# Designing a minibinder against an actinomycete DNA repair protein

The target is methylated-DNA--protein-cysteine methyltransferase from Actinomycetes, and the binder is a helical minibinder of 63 residues.

Target sequence: MNVEPSSPEETSPQPDSSSSQPTFRHGVHTTPLGKIYLATNGSALTGAWFEAQTHFGSESELGERVTVSSEPVLQQAARELDEYFDGDRRVFDVPLAPSGTDFQLAVWNALKDIPFGFTTTYGEISKIVGPHAPAQAVGQAVGRNRCIIFLPCHRVVAADGKLSGYSAGLDRKRFLLDFEAPASDADEGTLF

Starting binder sequence: MSSSSRRNFERNKRIMRRLYRKLKREGKYSNREIVRILLKEFKKLPYNDPEMFLEIYKRVFYP

Backbone model:
């Protein structure tokens, strides 16, 4: 007797377990340096990425596309970015909740403490994060920053002062550092 | 890029370079202030997309 290989398939409505994650959504905001994708879980900013940067957010990190004005967190993040690029803001108040490994989170928390107009090195971050954290591993975690600009990874440079890398491109890193540079640099008497 | 995009780029670059050199000659602006003025004035130009700004900025500030 032959087996008839026909199976009417009915689509099951719900797979299990996928609903255990927060609902993510994202909007796009235009900055002077390009479009930034802003992601939220509804209560905090969970991601910020320049369009086409390396280590860009996954589909699950982005969630559904929405308008920035429809989400209070995205609206706050976008407003604070506008104020930053207008020169009116140096500290971000929007709550951040990036996801990552314990090591990544430790590195990203150290980034928060680098003030506007200052830089530090990968080696200094390594000391903060813990004994025996190699600067190379710190650099990898810095490059995987989920919240560009809000977590100021552009303020981390090599020990010799070289920019080294930036997931949004060295042109943006150079601009951001110039934009933030204090007036009291070695050129005070030269430029005036 | 198209010929009109090239003309827009070259025009905007000339405007930004002239502004940069003017601000440097006046000698009363920090680098941060110059960078902010360049950004603000670029936003007023026609054809002011951010990728063009970054390329112009690089060529003007780091020739």
């Amino acid at each position: 007797m032959n087996v008839e290989p026909s199976s009417p398939e009915e689509t099951s409505p719900q797979p299990d377990s996928s609903s255990s994650q927060p609902t993510f959504r994202h909007g796009v905001h235009t900055t002077p340096l390009g479009k930034i994708y802003l992601a939220t879980n509804g209560s905090a900013l969970t991601g910020a990425w320049f369009e086409a940067q390396t280590h860009f957010g996954s589909e699950s990190e982005l969630g559904e596309r929405v308008t920035v004005s429809s989400e209070p967190v995205l609206q706050q993040a976008a407003r604070e970015l506008d104020e930053y690029f207008d020169g009116d803001r140096r500290v971000f108040d929007v709550p951040l909740a990036p996801s990552g490994t314990d090591f990544q989170l430790a590195v990203w928390n150290a980034l928060k403490d680098i003030p506007f107009g200052f830089t530090t090195t990968y080696g200094e971050i390594s000391k903060i994060v813990g004994p025996h954290a190699p600067a190379q591993a710190v650099g990898q975690a810095v490059g995987r920053n989920r919240c560009i600009i809000f977590l100021p990874c552009h303020r981390v440079v090599a020990a010799d002062g070289k920019l080294s890398g930036y997931s949004a491109g060295l042109d943006r890193k150079r601009f951001l550092l110039d934009f933030e540079a204090p007036a009291s640099d070695a050129d005070e008497g030269t430029l005036f | 890029m198209s010929s009109s995009s090239r003309r827009n780029f070259e025009r905007n670059k000339r405007i930004m370079r002239r502004l940069y050199r003017k601000l440097k000659r006046e000698g009363k602006y920090s680098n941060r202030e110059i960078v902010r003025i360049l950004l603000k004035e670029f936003k007023k130009l026609p054809y002011n997309d951010p990728e063009m700004f970054l390329e112009i900025y690089k060529r003007v500030f780091y020739p």

The site centres on the target helix running from about Asp171 to Glu180 and the neighbouring Pro32–Gly34 loop. Here the target's hydrophobic Leu33, Phe175 and Phe179 lie among charged residues such as Asp86, Arg172, Arg174 and Asp178. The binder meets this surface mainly with its second and third helices.

All structures and binding effects described here are computed, not measured in a laboratory. Each trial mutates the best binder so far, called the working design, and is compared with it.

## Trial 1: N31K and L54Y

Asn31, in helix 2, only grazes target Asp187, while Leu54, in helix 3, rests against target Leu33 and Arg172. The variant's predicted affinity falls sharply, and no reliable binding pose emerges. Tyrosine may be too bulky for the space leucine fills, though the new lysine could also contribute. The starting binder remains the working design.

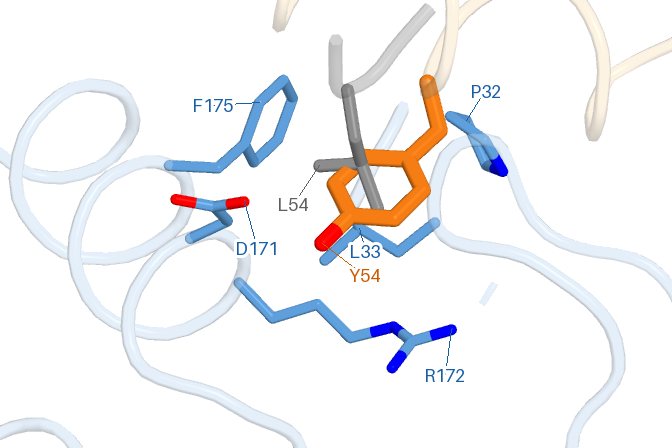
L54Y near target Leu33, Arg172 and Phe175, with the old side chain gray, the new one orange and target residues blue. Dashes in these pictures mark polar contacts in a single prediction; some don't hold up in repeat predictions, and the text doesn't count them.

## Trial 2: K43A and K58E

Lys43, in helix 2, forms a salt bridge with target Asp86, and Lys58, in helix 3, forms one with target Asp171. The variant's modelled affinity appears higher than the working design's.

Ala43 has no lasting contact, and binder Arg32 leaves target Ala181, but Glu58 now lies against target Arg174 and makes a salt bridge with it. A surface carrying both charges can offer a partner to either sign. The new pairing may suit the geometry better, although the two mutations cannot be credited separately. Both are carried forward.

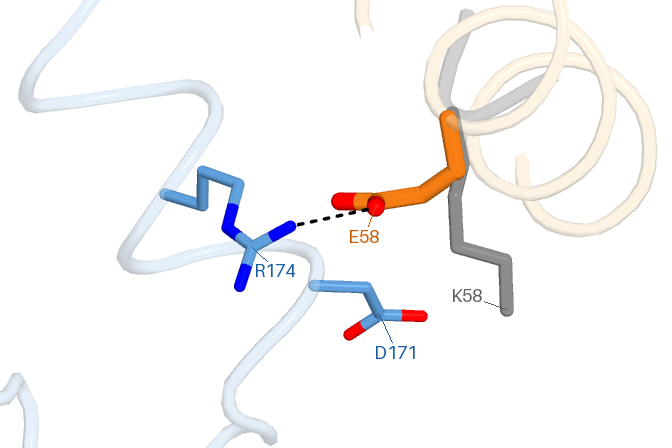
K58E beside target Asp171 and Arg174.

## Trial 3: L54F and Y57F

In helix 3, Leu54 touches target Leu33, Asp171 and Arg172. Tyr57 lies against target Phe175 and Asp178, hydrogen bonding to the latter. The predicted result is a large setback, with no dependable pose. Phe57 lacks the hydroxyl for that bond, and Phe54 puts a rigid ring in leucine's place. Either could be responsible, and neither is kept.

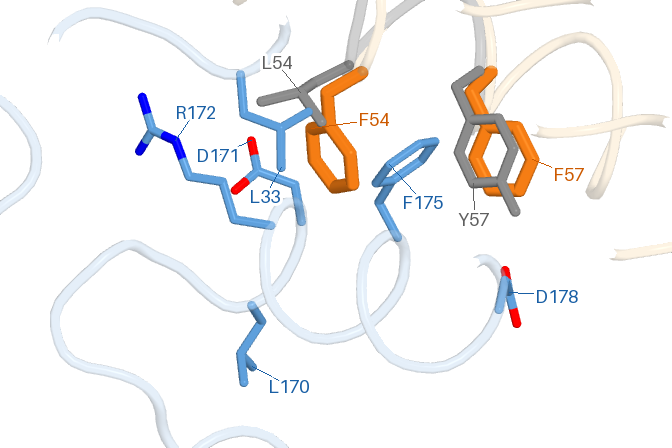
L54F and Y57F laid onto the working design's pose, near target Leu33, Arg172, Phe175 and Asp178.

## Trial 4: R32L and V35Y

In helix 2, Arg32 contacts target Phe179 and Glu180, close to the like charge of target Arg90. Val35 sits against target Phe175 and Phe179. Computed affinity turns out far lower, and the binder cannot be placed with confidence. Tyr35 plausibly crowds the phenylalanines, while Leu32 gives up arginine's reach and hydrogen bonding. Both are discarded.

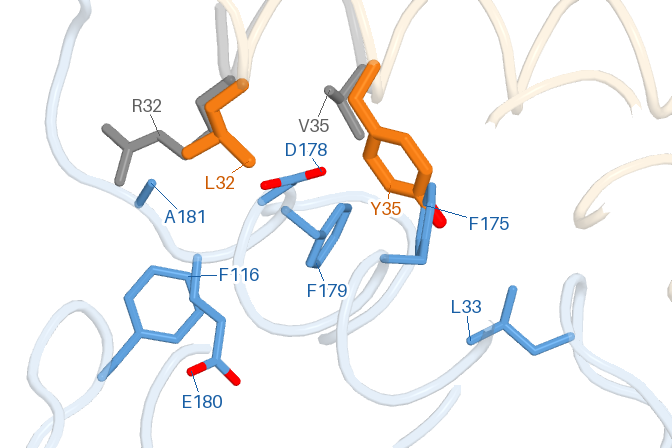
R32L and V35Y laid onto the working design's pose, near target Phe175, Phe179 and Glu180.

## Trial 5: L39V

Leu39, in helix 2, touches target Pro32 and Phe175. Per the model, binding moves downward.

Valine keeps both partners, but binder Pro50 loses target Pro32, and binder Tyr62 no longer nestles against target Asp178. The shorter side chain probably fills the space less well and loosens nearby packing. Leu39 stays.

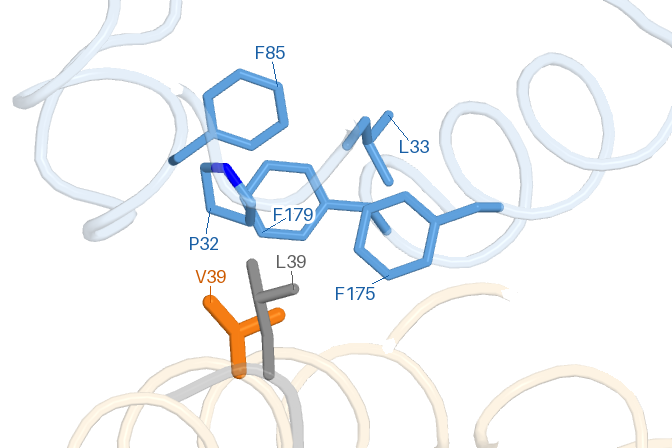
L39V beside target Pro32 and Phe175.

## Trial 6: L54M and E58D

Leu54 lies against target Leu33, Asp171 and Arg172, while Glu58 both packs and pairs with target Arg174. The variant's predicted affinity decreases.

Met54 retains leucine's partners and also reaches target Phe175. Asp58 keeps the salt bridge but loses the packing. Aspartate's shorter reach or methionine's greater flexibility may be the cost; either way, an added contact does not guarantee a gain. The working design is unchanged.

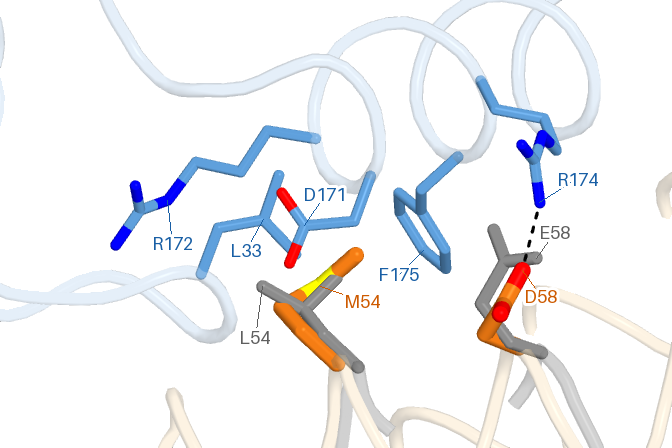
L54M and E58D among target Leu33, Arg172, Arg174 and Phe175.

## Trial 7: P50I and F61M

In helix 3, Pro50 fits against target Pro32, Leu33 and Gly34, while Phe61 just brushes target Asp178. Modelled affinity appears far lower than the working design's.

Ile50 holds only Leu33, and Met61 remains marginal. The binder shifts: its Arg32 trades target Glu180 for Phe116, and its Arg36 meets target Asp86. Losing proline's compact fit against the loop is the likelier cause, though it is not tested alone. Neither mutation is kept.

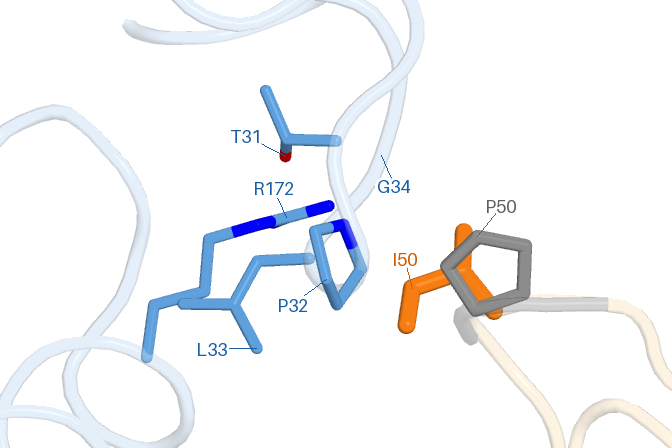
P50I beside target Pro32, Leu33 and Gly34.

## Trial 8: L39K and E58D

Leu39 covers target Pro32 and Phe175, and Glu58 pairs with target Arg174. The prediction is a major setback, with no credible pose. Lysine brings a charge to a hydrophobic patch, where shedding water is costly. That probably adds to any penalty from Asp58, which also appeared in the milder loss of trial 6. Both are dropped.

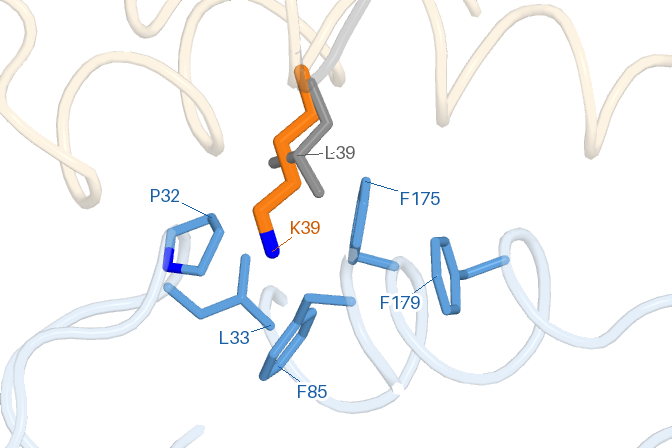
L39K laid onto the working design's pose, near target Pro32, Leu33 and Phe175.

## Trial 9: F53V

Phe53, in helix 3, presses against target Leu33 and Phe175. Predicted affinity turns out much lower, and no trustworthy pose is found. Valine is also hydrophobic, but is probably too small to span these residues as the ring does. Phe53 stays.

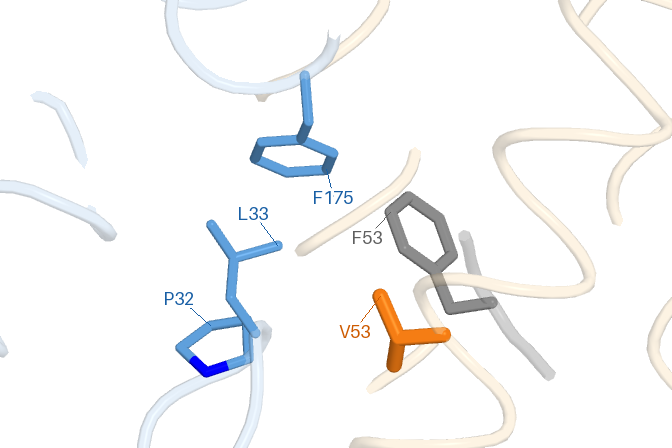
F53V near target Pro32, Leu33 and Phe175.

## Trial 10: L54W

Leu54, nestled among target Leu33, Asp171 and Arg172, now changes alone. Per the model, binding moves steeply downward, leaving no reliable pose. Every variant with an aromatic residue here has lost its pose, whereas the methionine variant kept one, which suggests a space too tight for rings. Leu54 is retained.

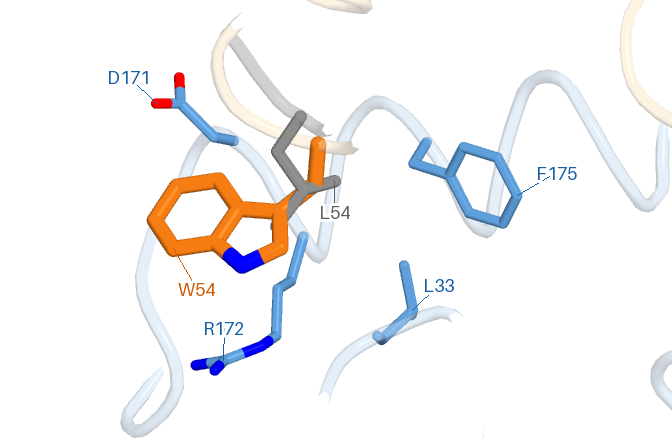
L54W among target Leu33, Asp171, Arg172 and Phe175.

## Trial 11: N31I

Asn31 has only its faint contact with target Asp187. The variant's predicted affinity increases.

Ile31 settles against target Asp178 and Ala181. Binder Arg32 exchanges its packing on target Phe179 and Glu180 for contact with Pro182 and a hydrogen bond to the Glu180 backbone. Binder Glu58 gains target Asp171, while binder Tyr62 loses its packing on Asp178. Isoleucine likely helps by extending nonpolar contact at the rim of the interface. N31I joins the working design.

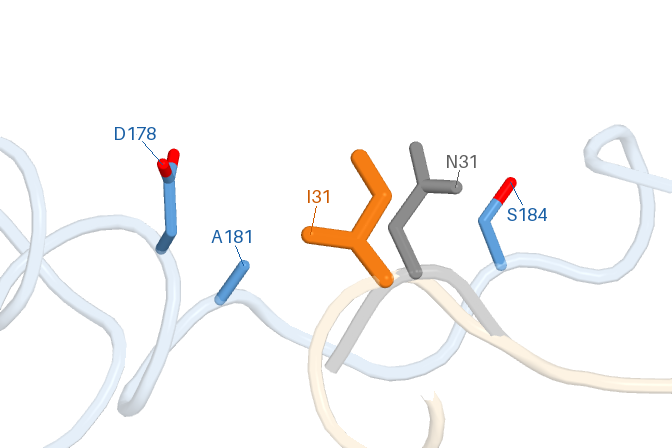
N31I beside target Asp178 and Ala181.

## Trial 12: F9Y and V35A

Phe9, in helix 1, has no stable contact with the target. Val35 now touches target Phe175, Asp178 and Phe179. Modelled affinity appears higher than the working design's.

Tyr9 also stays clear of the target. Ala35 keeps Phe175 and Asp178 but gives up Phe179, and binder Glu58 leaves target Asp171. These contacts do not explain the gain. Alanine favors helices and may ease a tight fit, consistent with the tyrosine variant of trial 4, but Tyr9 could act through the binder's fold. Both are carried forward.

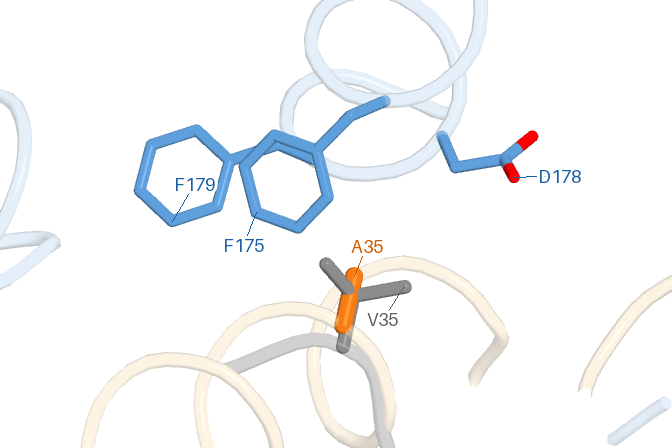
V35A beside target Phe175, Asp178 and Phe179.

## Trial 13: F53A

Phe53 still spans target Leu33 and Phe175. The computed result is a severe setback, without a convincing pose. As with valine, removing the ring probably leaves a cavity at the centre of the interface. The mutation is discarded.

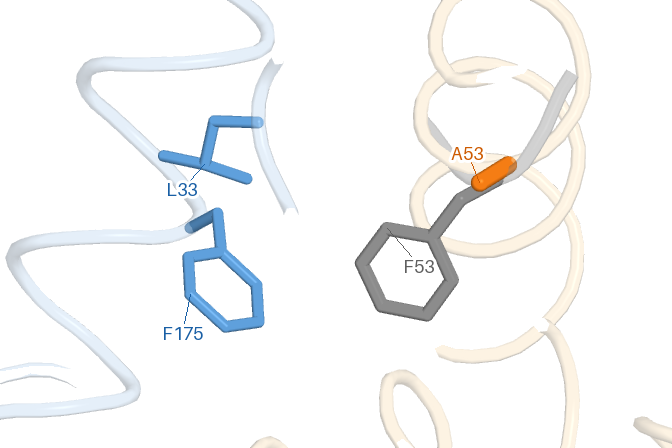
F53A near target Leu33 and Phe175.

## Trial 14: E51D and V60I

In helix 3, Glu51 only skims target Arg172, and Val60 has no consistent target contact. Predicted affinity turns out essentially unchanged.

Asp51 forms a salt bridge with Arg172, while Ile60 stays off the interface. A salt bridge exposed to water may barely repay the cost of desolvating and ordering its partners. Neither mutation is adopted.

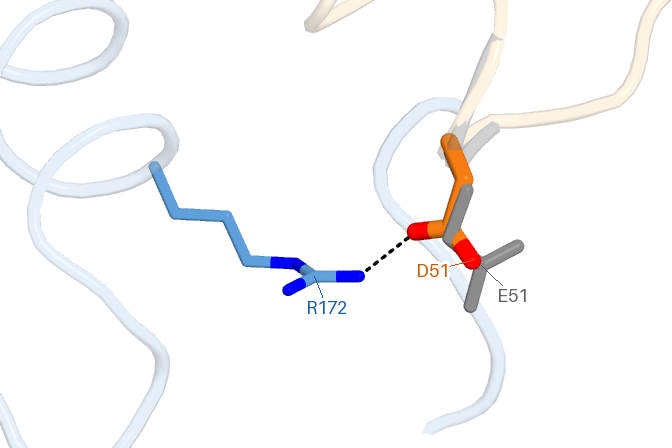
E51D beside target Arg172.

## Trial 15: S4K and E51D

Ser4, in helix 1, has no regular target partner, and Glu51 again starts at the fringe of target Arg172. Per the model, binding moves neither clearly up nor down. Lys4 finds no partner, and the Asp51 salt bridge returns without evident benefit. The working design stands.

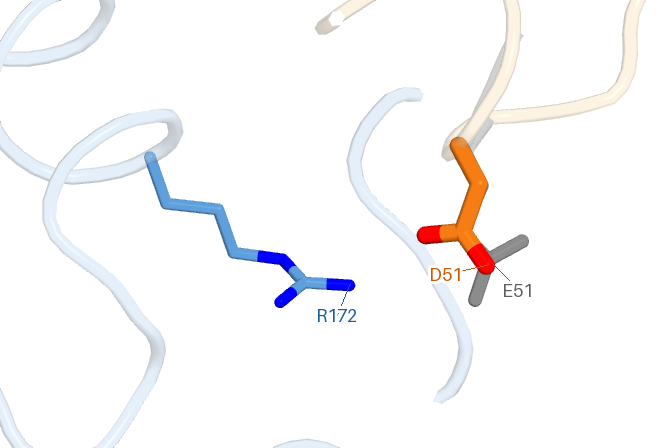
E51D with target Arg172.

## Trial 16: E51D and E55K

Glu51 grazes target Arg172, while Glu55, also in helix 3, has no lasting target contact in the working design. Predicted affinity is roughly maintained.

Lys55 does not engage the target, and Asp51 again pairs with Arg172. The same result alongside different companion mutations suggests that this bridge adds little. Neither mutation is kept.

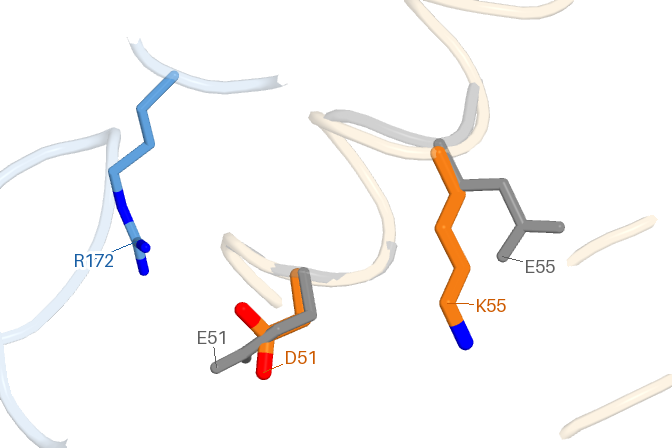
E51D and E55K, shown with target Arg172.

## Trial 17: E33A and I34G

In helix 2, Glu33 has no steady partner on the target, and Ile34 lightly touches target Phe192. Modelled affinity appears lower than the working design's.

Ala33 brushes target Asp187, and Gly34 makes no lasting contact. Binder Arg32 gains target Ala183 but loses its hydrogen bond to the Glu180 backbone. Glycine may destabilize the helix that positions Arg32, though its effect is not isolated. Both are dropped.

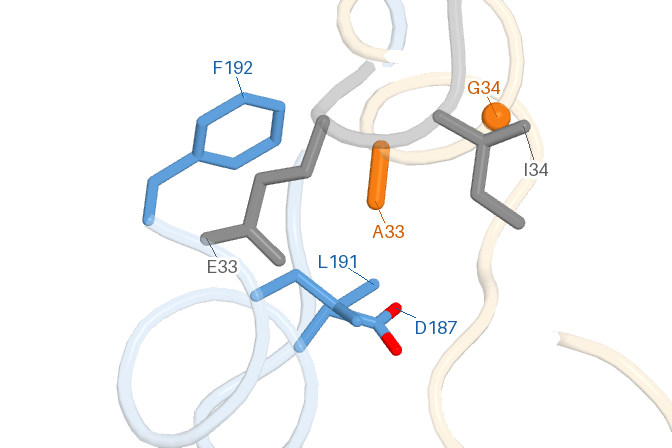
E33A and I34G near target Asp187, Leu191 and Phe192.

## The final design

The best design comes from trial 12 and carries F9Y, N31I, V35A, K43A and K58E. It is predicted to bind far better than the starting binder, with a confidently modelled interface.

Final binder sequence: MSSSSRRNYERNKRIMRRLYRKLKREGKYSIREIARILLKEFAKLPYNDPEMFLEIYERVFYP

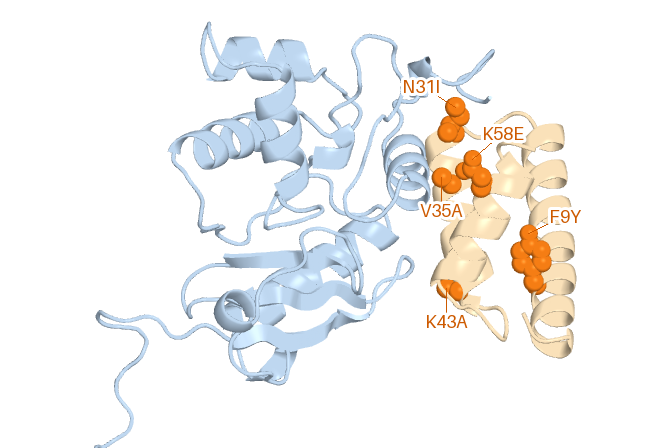
The final complex, with the target pale blue, the binder pale orange and side chains that differ from the start as orange spheres.

## What this target wants from a binder

The predictions favor a closely fitted hydrophobic core over target Pro32, Leu33 and Phe175. On the binder, that means a large ring at Phe53, leucines at 39 and 54, and compact Pro50 against the target loop. Alanine suffices at 35, and isoleucine at 31 extends the packing toward target Ala181.

Around this core, the favored design pairs Glu58 with target Arg174, and its Tyr57 and Tyr62 hydrogen bond to target Asp178. Binder Arg32 bonds to the backbone of target Glu180 and Ala181, and binder Arg36 to that of target Asp86. None of these polar residues was tested alone, so their individual worth is less certain.

The predictions disfavor shrinking Phe53 or Leu39 and placing an aromatic ring at 54. With less certainty, because the mutations came in pairs, they also argue against glycine at 34, bulk at 35, charge at 39, isoleucine at 50 and aspartate at 58. An extra salt bridge to target Arg172 brings no clear predicted gain, so the fit of the core deserves attention first.